Designing a nanobody against a Streptococcus immunity protein

The target is the Immunity protein 40 domain-containing protein from Streptococcus.

Target sequence: MELGKFNFENRGQSLAELGVASYAYTYQDMLAYIDWIELKKFMILGGDVYVERDGGLELTYDSWYYSPKNNDSDLLQSISVAKDYINQYVDSNGKHFYFTVVTSE

Starting nanobody, numbered sequentially along the chain: QVQLQESGGGLVQAGGSLRLSCTTSGFPISSASVSWFRQAPGEEREFVGAINGVLDITDYADSVKGRFTISRDNAKNTFYLQMNSLKTEDTAVYYCARRKGFALGAETYVWGQGTQVTVSS

All structures and binding outcomes here are computed predictions, with no experiment behind them.

Does L55→W, which replaces a CDR2 leucine resting against the target's helical D84 and Y85, strengthen the binder's hold? No, predicted binding gets weaker. The variant cannot be placed reliably on the target, so its contacts are unknown, though tryptophan may be too bulky here. The starting design remains the template, the best design so far, on which the next step builds.

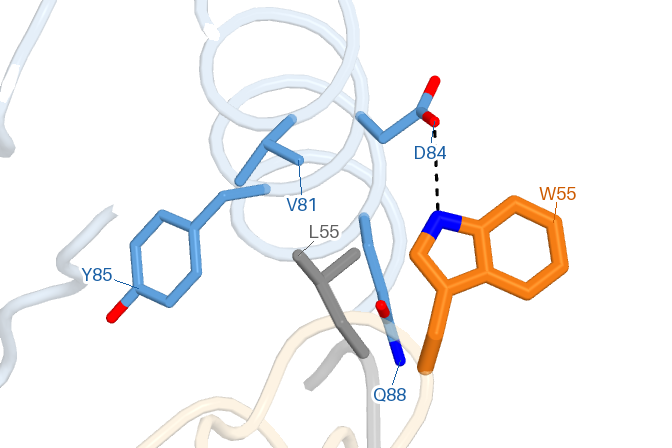
L55→W beside target V81, D84, Y85 and Q88, with the old side chain gray, the new one orange and target residues blue. The close-ups each come from a single predicted structure, whose polar contacts are dashed; some don't hold up in repeat predictions, and the text doesn't count them.

True or false: N52→Q, at a CDR2 asparagine that only grazes target S63, W64 and Y65, would cost some binding? False; predicted binding gains greatly. Glutamine lies against target Y65 and hydrogen-bonds to its backbone, while binder L104 picks up contact with target L59. The extra methylene probably lets the amide reach the target's strand. Q52 joins the template.

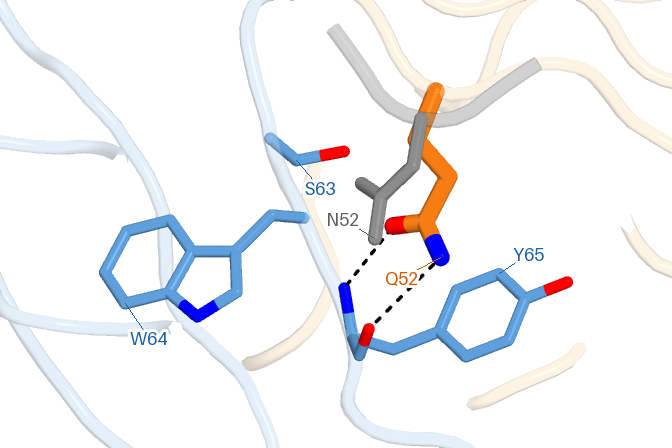
N52→Q with target S63, W64 and Y65.

In CDR1, S31 touches target Y89 and hydrogen-bonds to target N93, so how does S31→T look for binding? Unremarkable, with predicted binding about the same. Threonine stays against Y89 and bonds to target D62 instead of N93, apparently an even trade. The template keeps serine.

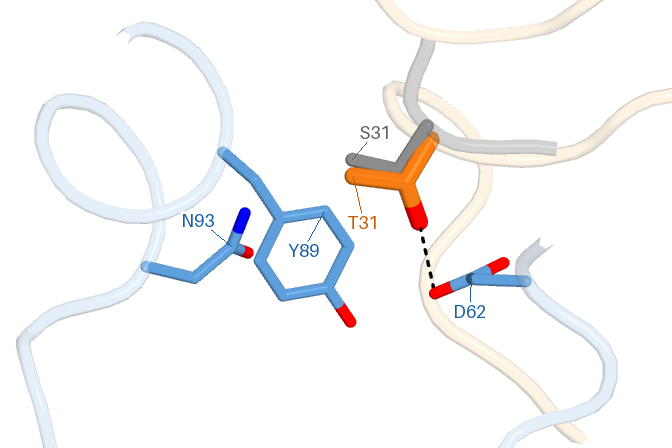
S31→T with target D62, Y89 and N93.

Does G53→D, at a CDR2 glycine that just brushes target Y85, tighten the hold? No, modelled binding gets much weaker. Aspartate finds no lasting partner. Binder F27 and I29 gain contact with target Y61 and F97 respectively, but binder S31 loses target Y89 and N93, and binder S33 loses its hydrogen bond to the backbone of target S63. The new charge may be shifting how neighboring CDR1 sits. Glycine stays.

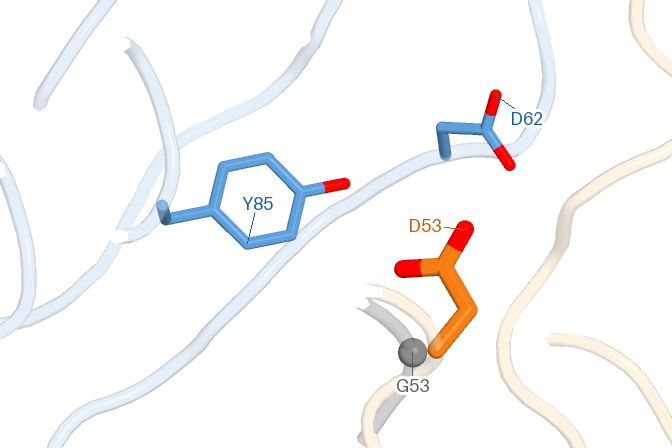
G53→D with target D62 and Y85.

True or false: Q52→V, replacing the glutamine that lies on target Y65 and bonds to its backbone, would cost some binding? True, binding is lost in the prediction. Valine touches target W64, Y65 and Y85, and binder A50 reaches Y65, while binder L104 leaves target L59. The added nonpolar contact seems not to repay the missing hydrogen bond, and the template keeps Q52.

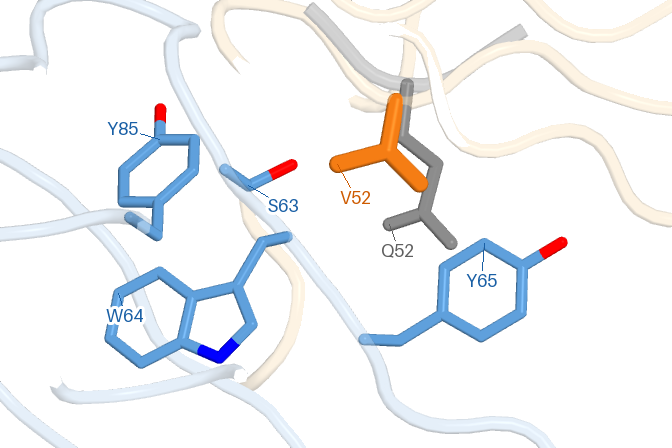
Q52→V with target S63, W64, Y65 and Y85.

How does I57→T look, given that this CDR2 isoleucine makes only glancing contact with target V81? Promising: predicted binding improves. Threonine has no stable contact with the target, so the contacts do not explain the gain, although a small polar group may suit an exposed position. T57 is carried forward.

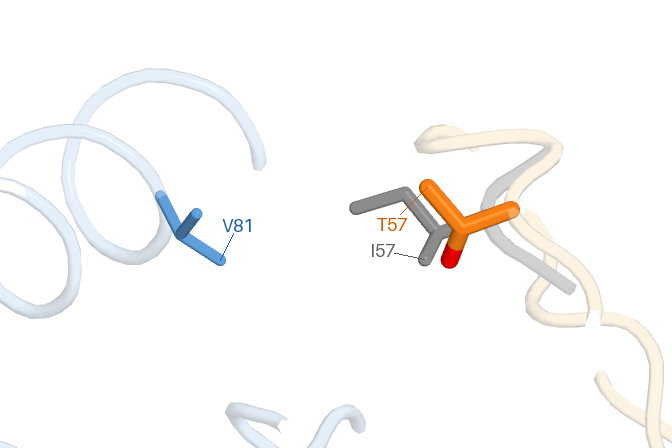
I57→T with target V81.

Binder V54 sits against target Y85 and Q88, while R99 in CDR3 skims target Y61 and S63. Does V54→H + R99→Y strengthen the hold? No, computed binding gets far weaker, and no dependable arrangement of the complex emerges. Either new ring might crowd the interface, but the blame cannot be assigned to one substitution. Neither is kept.

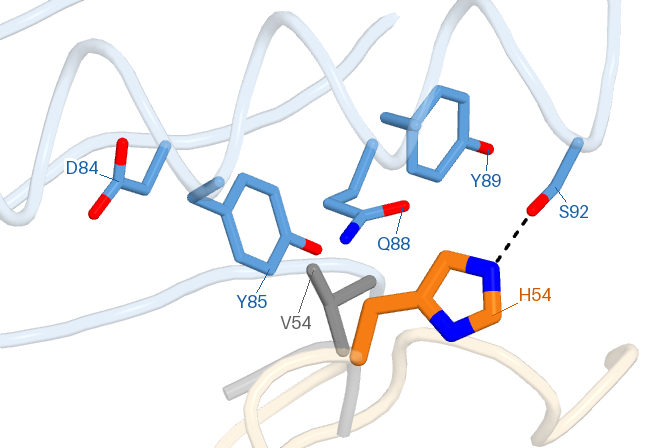
V54→H with target D84, Y85, Q88, Y89 and S92.

True or false: G101→S, at a CDR3 glycine in faint contact with target D48 and L59, would cost some binding? False; the design gains predicted binding. Serine hydrogen-bonds to D48 and rests on L59. That fit probably outweighs what is lost elsewhere, as binder L104 leaves L59 and binder V110 leaves target Y61. S101 enters the template.

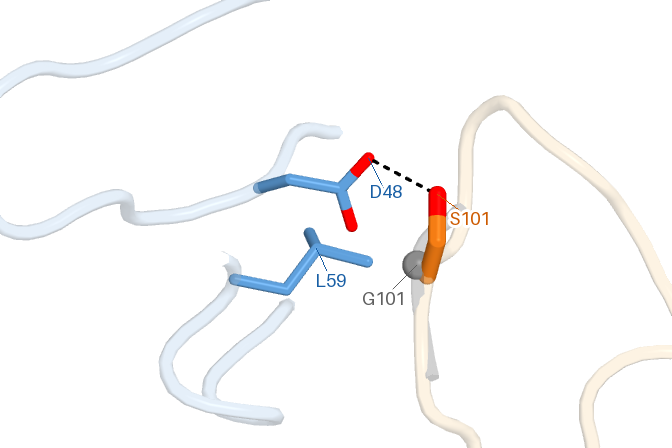
G101→S with target D48 and L59.

How does E107→D look, at a CDR3 glutamate with no persistent target contact? Unremarkable, with modelled binding essentially unchanged. Aspartate also stays out of the interface and carries the same charge, which likely explains the indifference. The template retains E107.

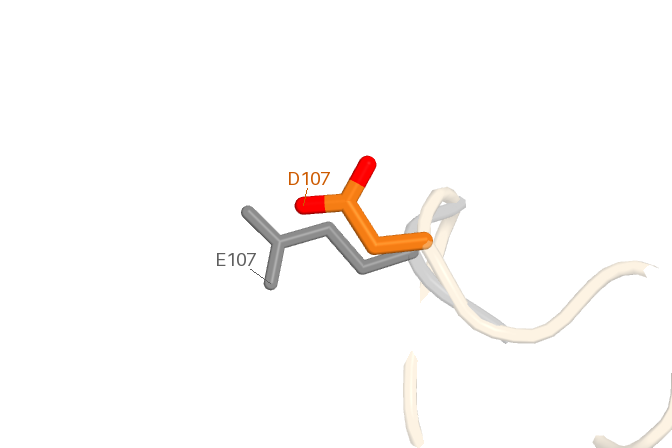
E107→D, with no target residue near enough to draw.

Does S101→Y, replacing the serine that bonds to target D48 and leans on target L59, improve the grip? No, predicted binding weakens. Tyrosine spreads over target V20, Y50 and L59 but gives up the bond to D48. Its hydroxyl presumably sits too far from the backbone to do serine's job, and S101 stays.

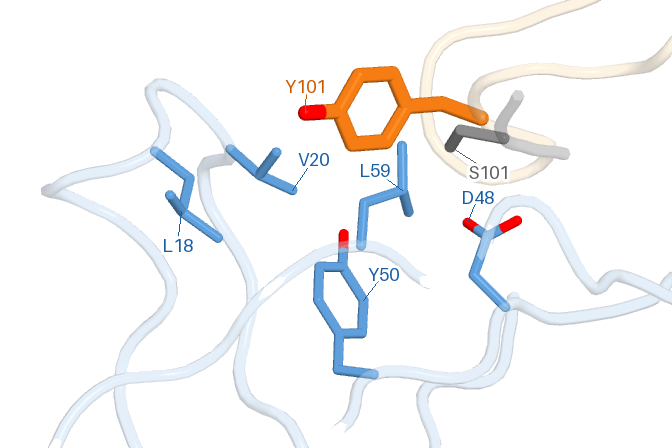
S101→Y with target V20, D48, Y50 and L59.

True or false: Q52→F, exchanging the glutamine that touches target Y65 and hydrogen-bonds to its backbone, would cost some binding? True, and the predicted loss is large. Phenylalanine lies against target W64 and Y65, while binder L55, A103 and V110 gain contact with target Q88, V20 and Y61 respectively. Like valine, its side chain cannot hydrogen-bond, which again suggests that the amide matters more than added packing. Q52 remains.

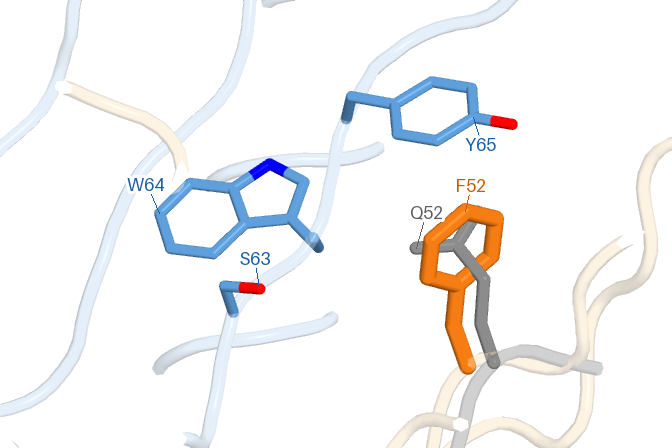
Q52→F with target S63, W64 and Y65.

How does S31→N look, in place of the serine that meets target Y89 and bonds to target N93? Much like the template, with predicted binding about level. Asparagine keeps those contacts and also touches and hydrogen-bonds to target D62. The extra bond may only repay the cost of displacing water, and the substitution is not adopted.

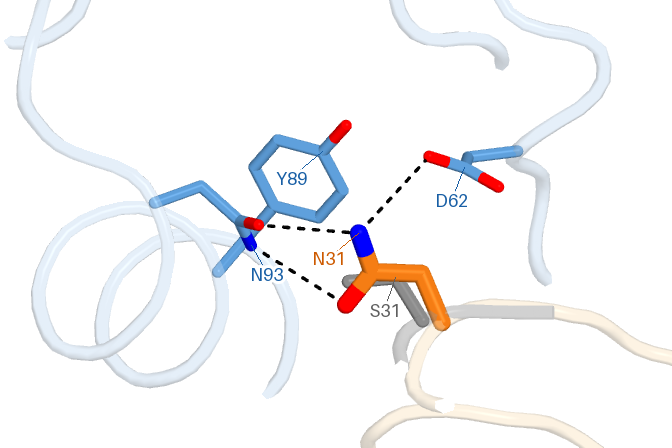
S31→N with target D62, Y89 and N93.

Does A50→V, at a CDR2 alanine that scarcely reaches target Y65, strengthen the hold? No, computed binding stays roughly where it was. Valine settles against Y65, but binder D59 stops packing there, so the gain and loss seem to cancel. The template keeps A50.

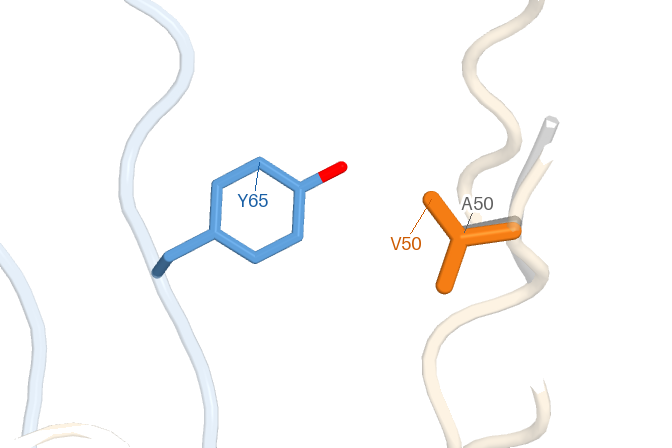
A50→V with target Y65.

Binder S31 touches target Y89 and bonds to target N93, while A106 in CDR3 has no regular partner. True or false: S31→T + A106→P would cost some binding? False; predicted binding is retained. Threonine again keeps Y89 and swaps N93 for target D62, and proline makes no lasting contact. Since S31→T alone is neutral, proline appears tolerated too. The template is unchanged.

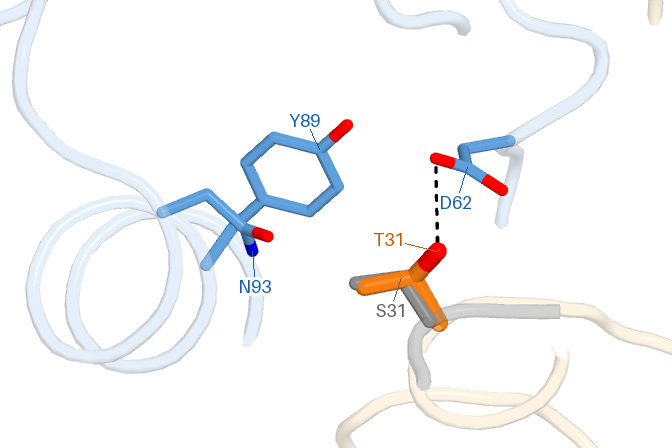
S31→T with target D62, Y89 and N93.

How does K100→W look, where the CDR3 lysine lies along target Y61? Poor; modelled binding deteriorates. Tryptophan still meets Y61, and binder A103 gains target V20, but binder D59 loses both its hydrogen bond and its packing with target Y65. The large ring may tilt the binder enough to disturb that separate patch, and it is not kept.

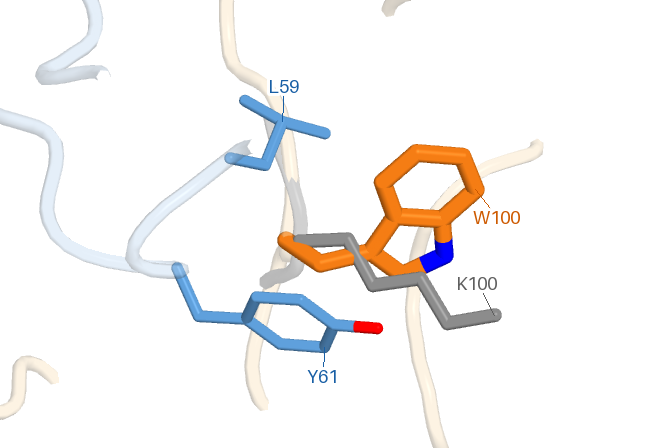
K100→W with target L59 and Y61.

In the template, G53 has no stable target contact and K100 rests on target Y61. Does G53→V + K100→L strengthen the hold? Yes, it strengthens predicted binding. Leucine keeps the Y61 contact and valine finds no partner, while binder L55 gains target V81 and binder S31 slips off target Y89. Leucine may cover the tyrosine without tryptophan's bulk, and valine lacks the charge that aspartate brings to position 53, but neither substitution can be credited alone. Both join the template.

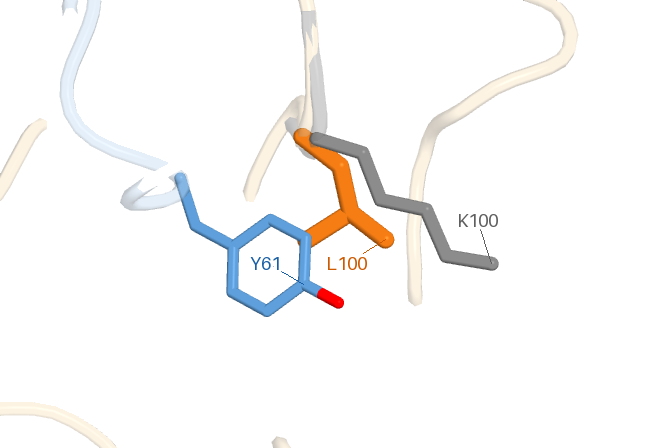
K100→L with target Y61.

Binder S101 bonds to target D48 and touches target L59, while binder A103 sits on target V20 and bonds to D48 through its own backbone. True or false: S101→R + A103→D would cost some binding? True, predicted binding falls. Arginine lies against D48 and L59 without a hydrogen bond, aspartate only brushes target D48 and V102, and binder V2 loses target Y61. The lost bonds, and perhaps repulsion between the aspartates, are likely causes, though the substitutions cannot be separated. Neither is adopted.

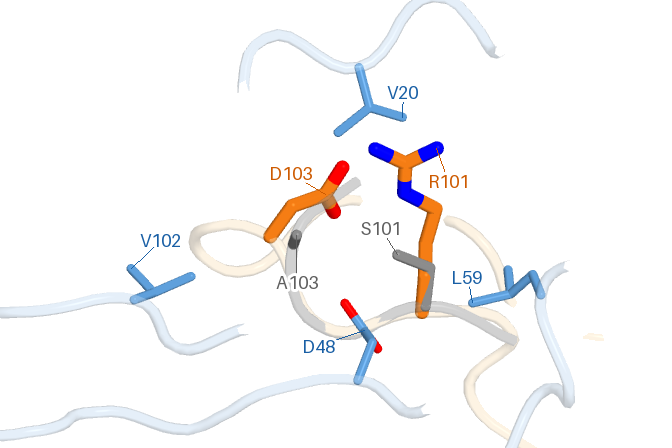
S101→R + A103→D with target V20, D48, L59 and V102.

The best design overall carries N52→Q + G53→V + I57→T + K100→L + G101→S. It is predicted to bind far better than the starting nanobody, and its interface is modelled with confidence.

Final sequence: QVQLQESGGGLVQAGGSLRLSCTTSGFPISSASVSWFRQAPGEEREFVGAIQVVLDTTDYADSVKGRFTISRDNAKNTFYLQMNSLKTEDTAVYYCARRLSFALGAETYVWGQGTQVTVSS

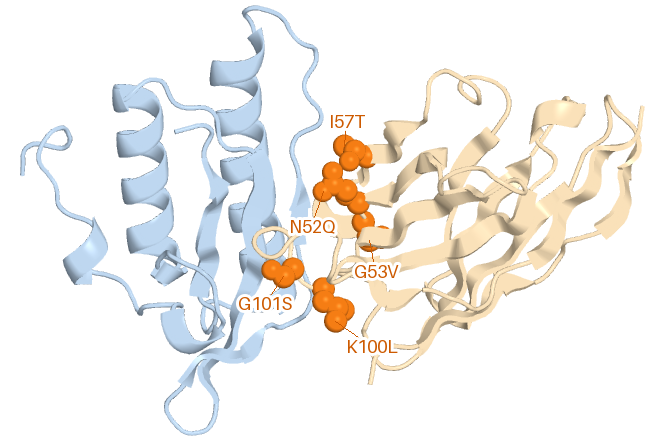
The final complex, with the target pale blue, the binder pale orange and side chains that differ from the start as orange spheres.

What does this target want from a binder? The predictions favor polar side chains of just the length to reach its strands: glutamine at binder position 52 for the backbone of target Y65, and serine at 101 for target D48. The backbones of binder F102 and A103 also bond to D48. Further hydrogen bonds run from binder S31 to target D62, from binder S33 to the backbone of target S63, and from binder D59 to target Y65 and S67.

Around these bonds, the favored design packs nonpolar side chains. Binder V54 and L55 cover the target helix from V81 to Y89, binder F102 lies over target L45, G46, G47, Y65 and V102, and binder A103 and L104 meet target V20. Target Y61 is held by binder V2, R98 and L100, with R98 also forming a salt bridge to target D62. Some of these, including R98 and F102, are never varied, so their importance is inferred from the model alone. Threonine is favored at binder position 57, and V53 and L100 as a pair, while the substitutions tried at 31, 50, 106 and 107 make little difference.

The predictions argue against aromatic side chains at binder positions 52, 55, 100 and 101, aspartate at 53, and the pairs V54→H + R99→Y and S101→R + A103→D. Most consistently, they disfavor trading the hydrogen bonds at 52 and 101 for broader packing.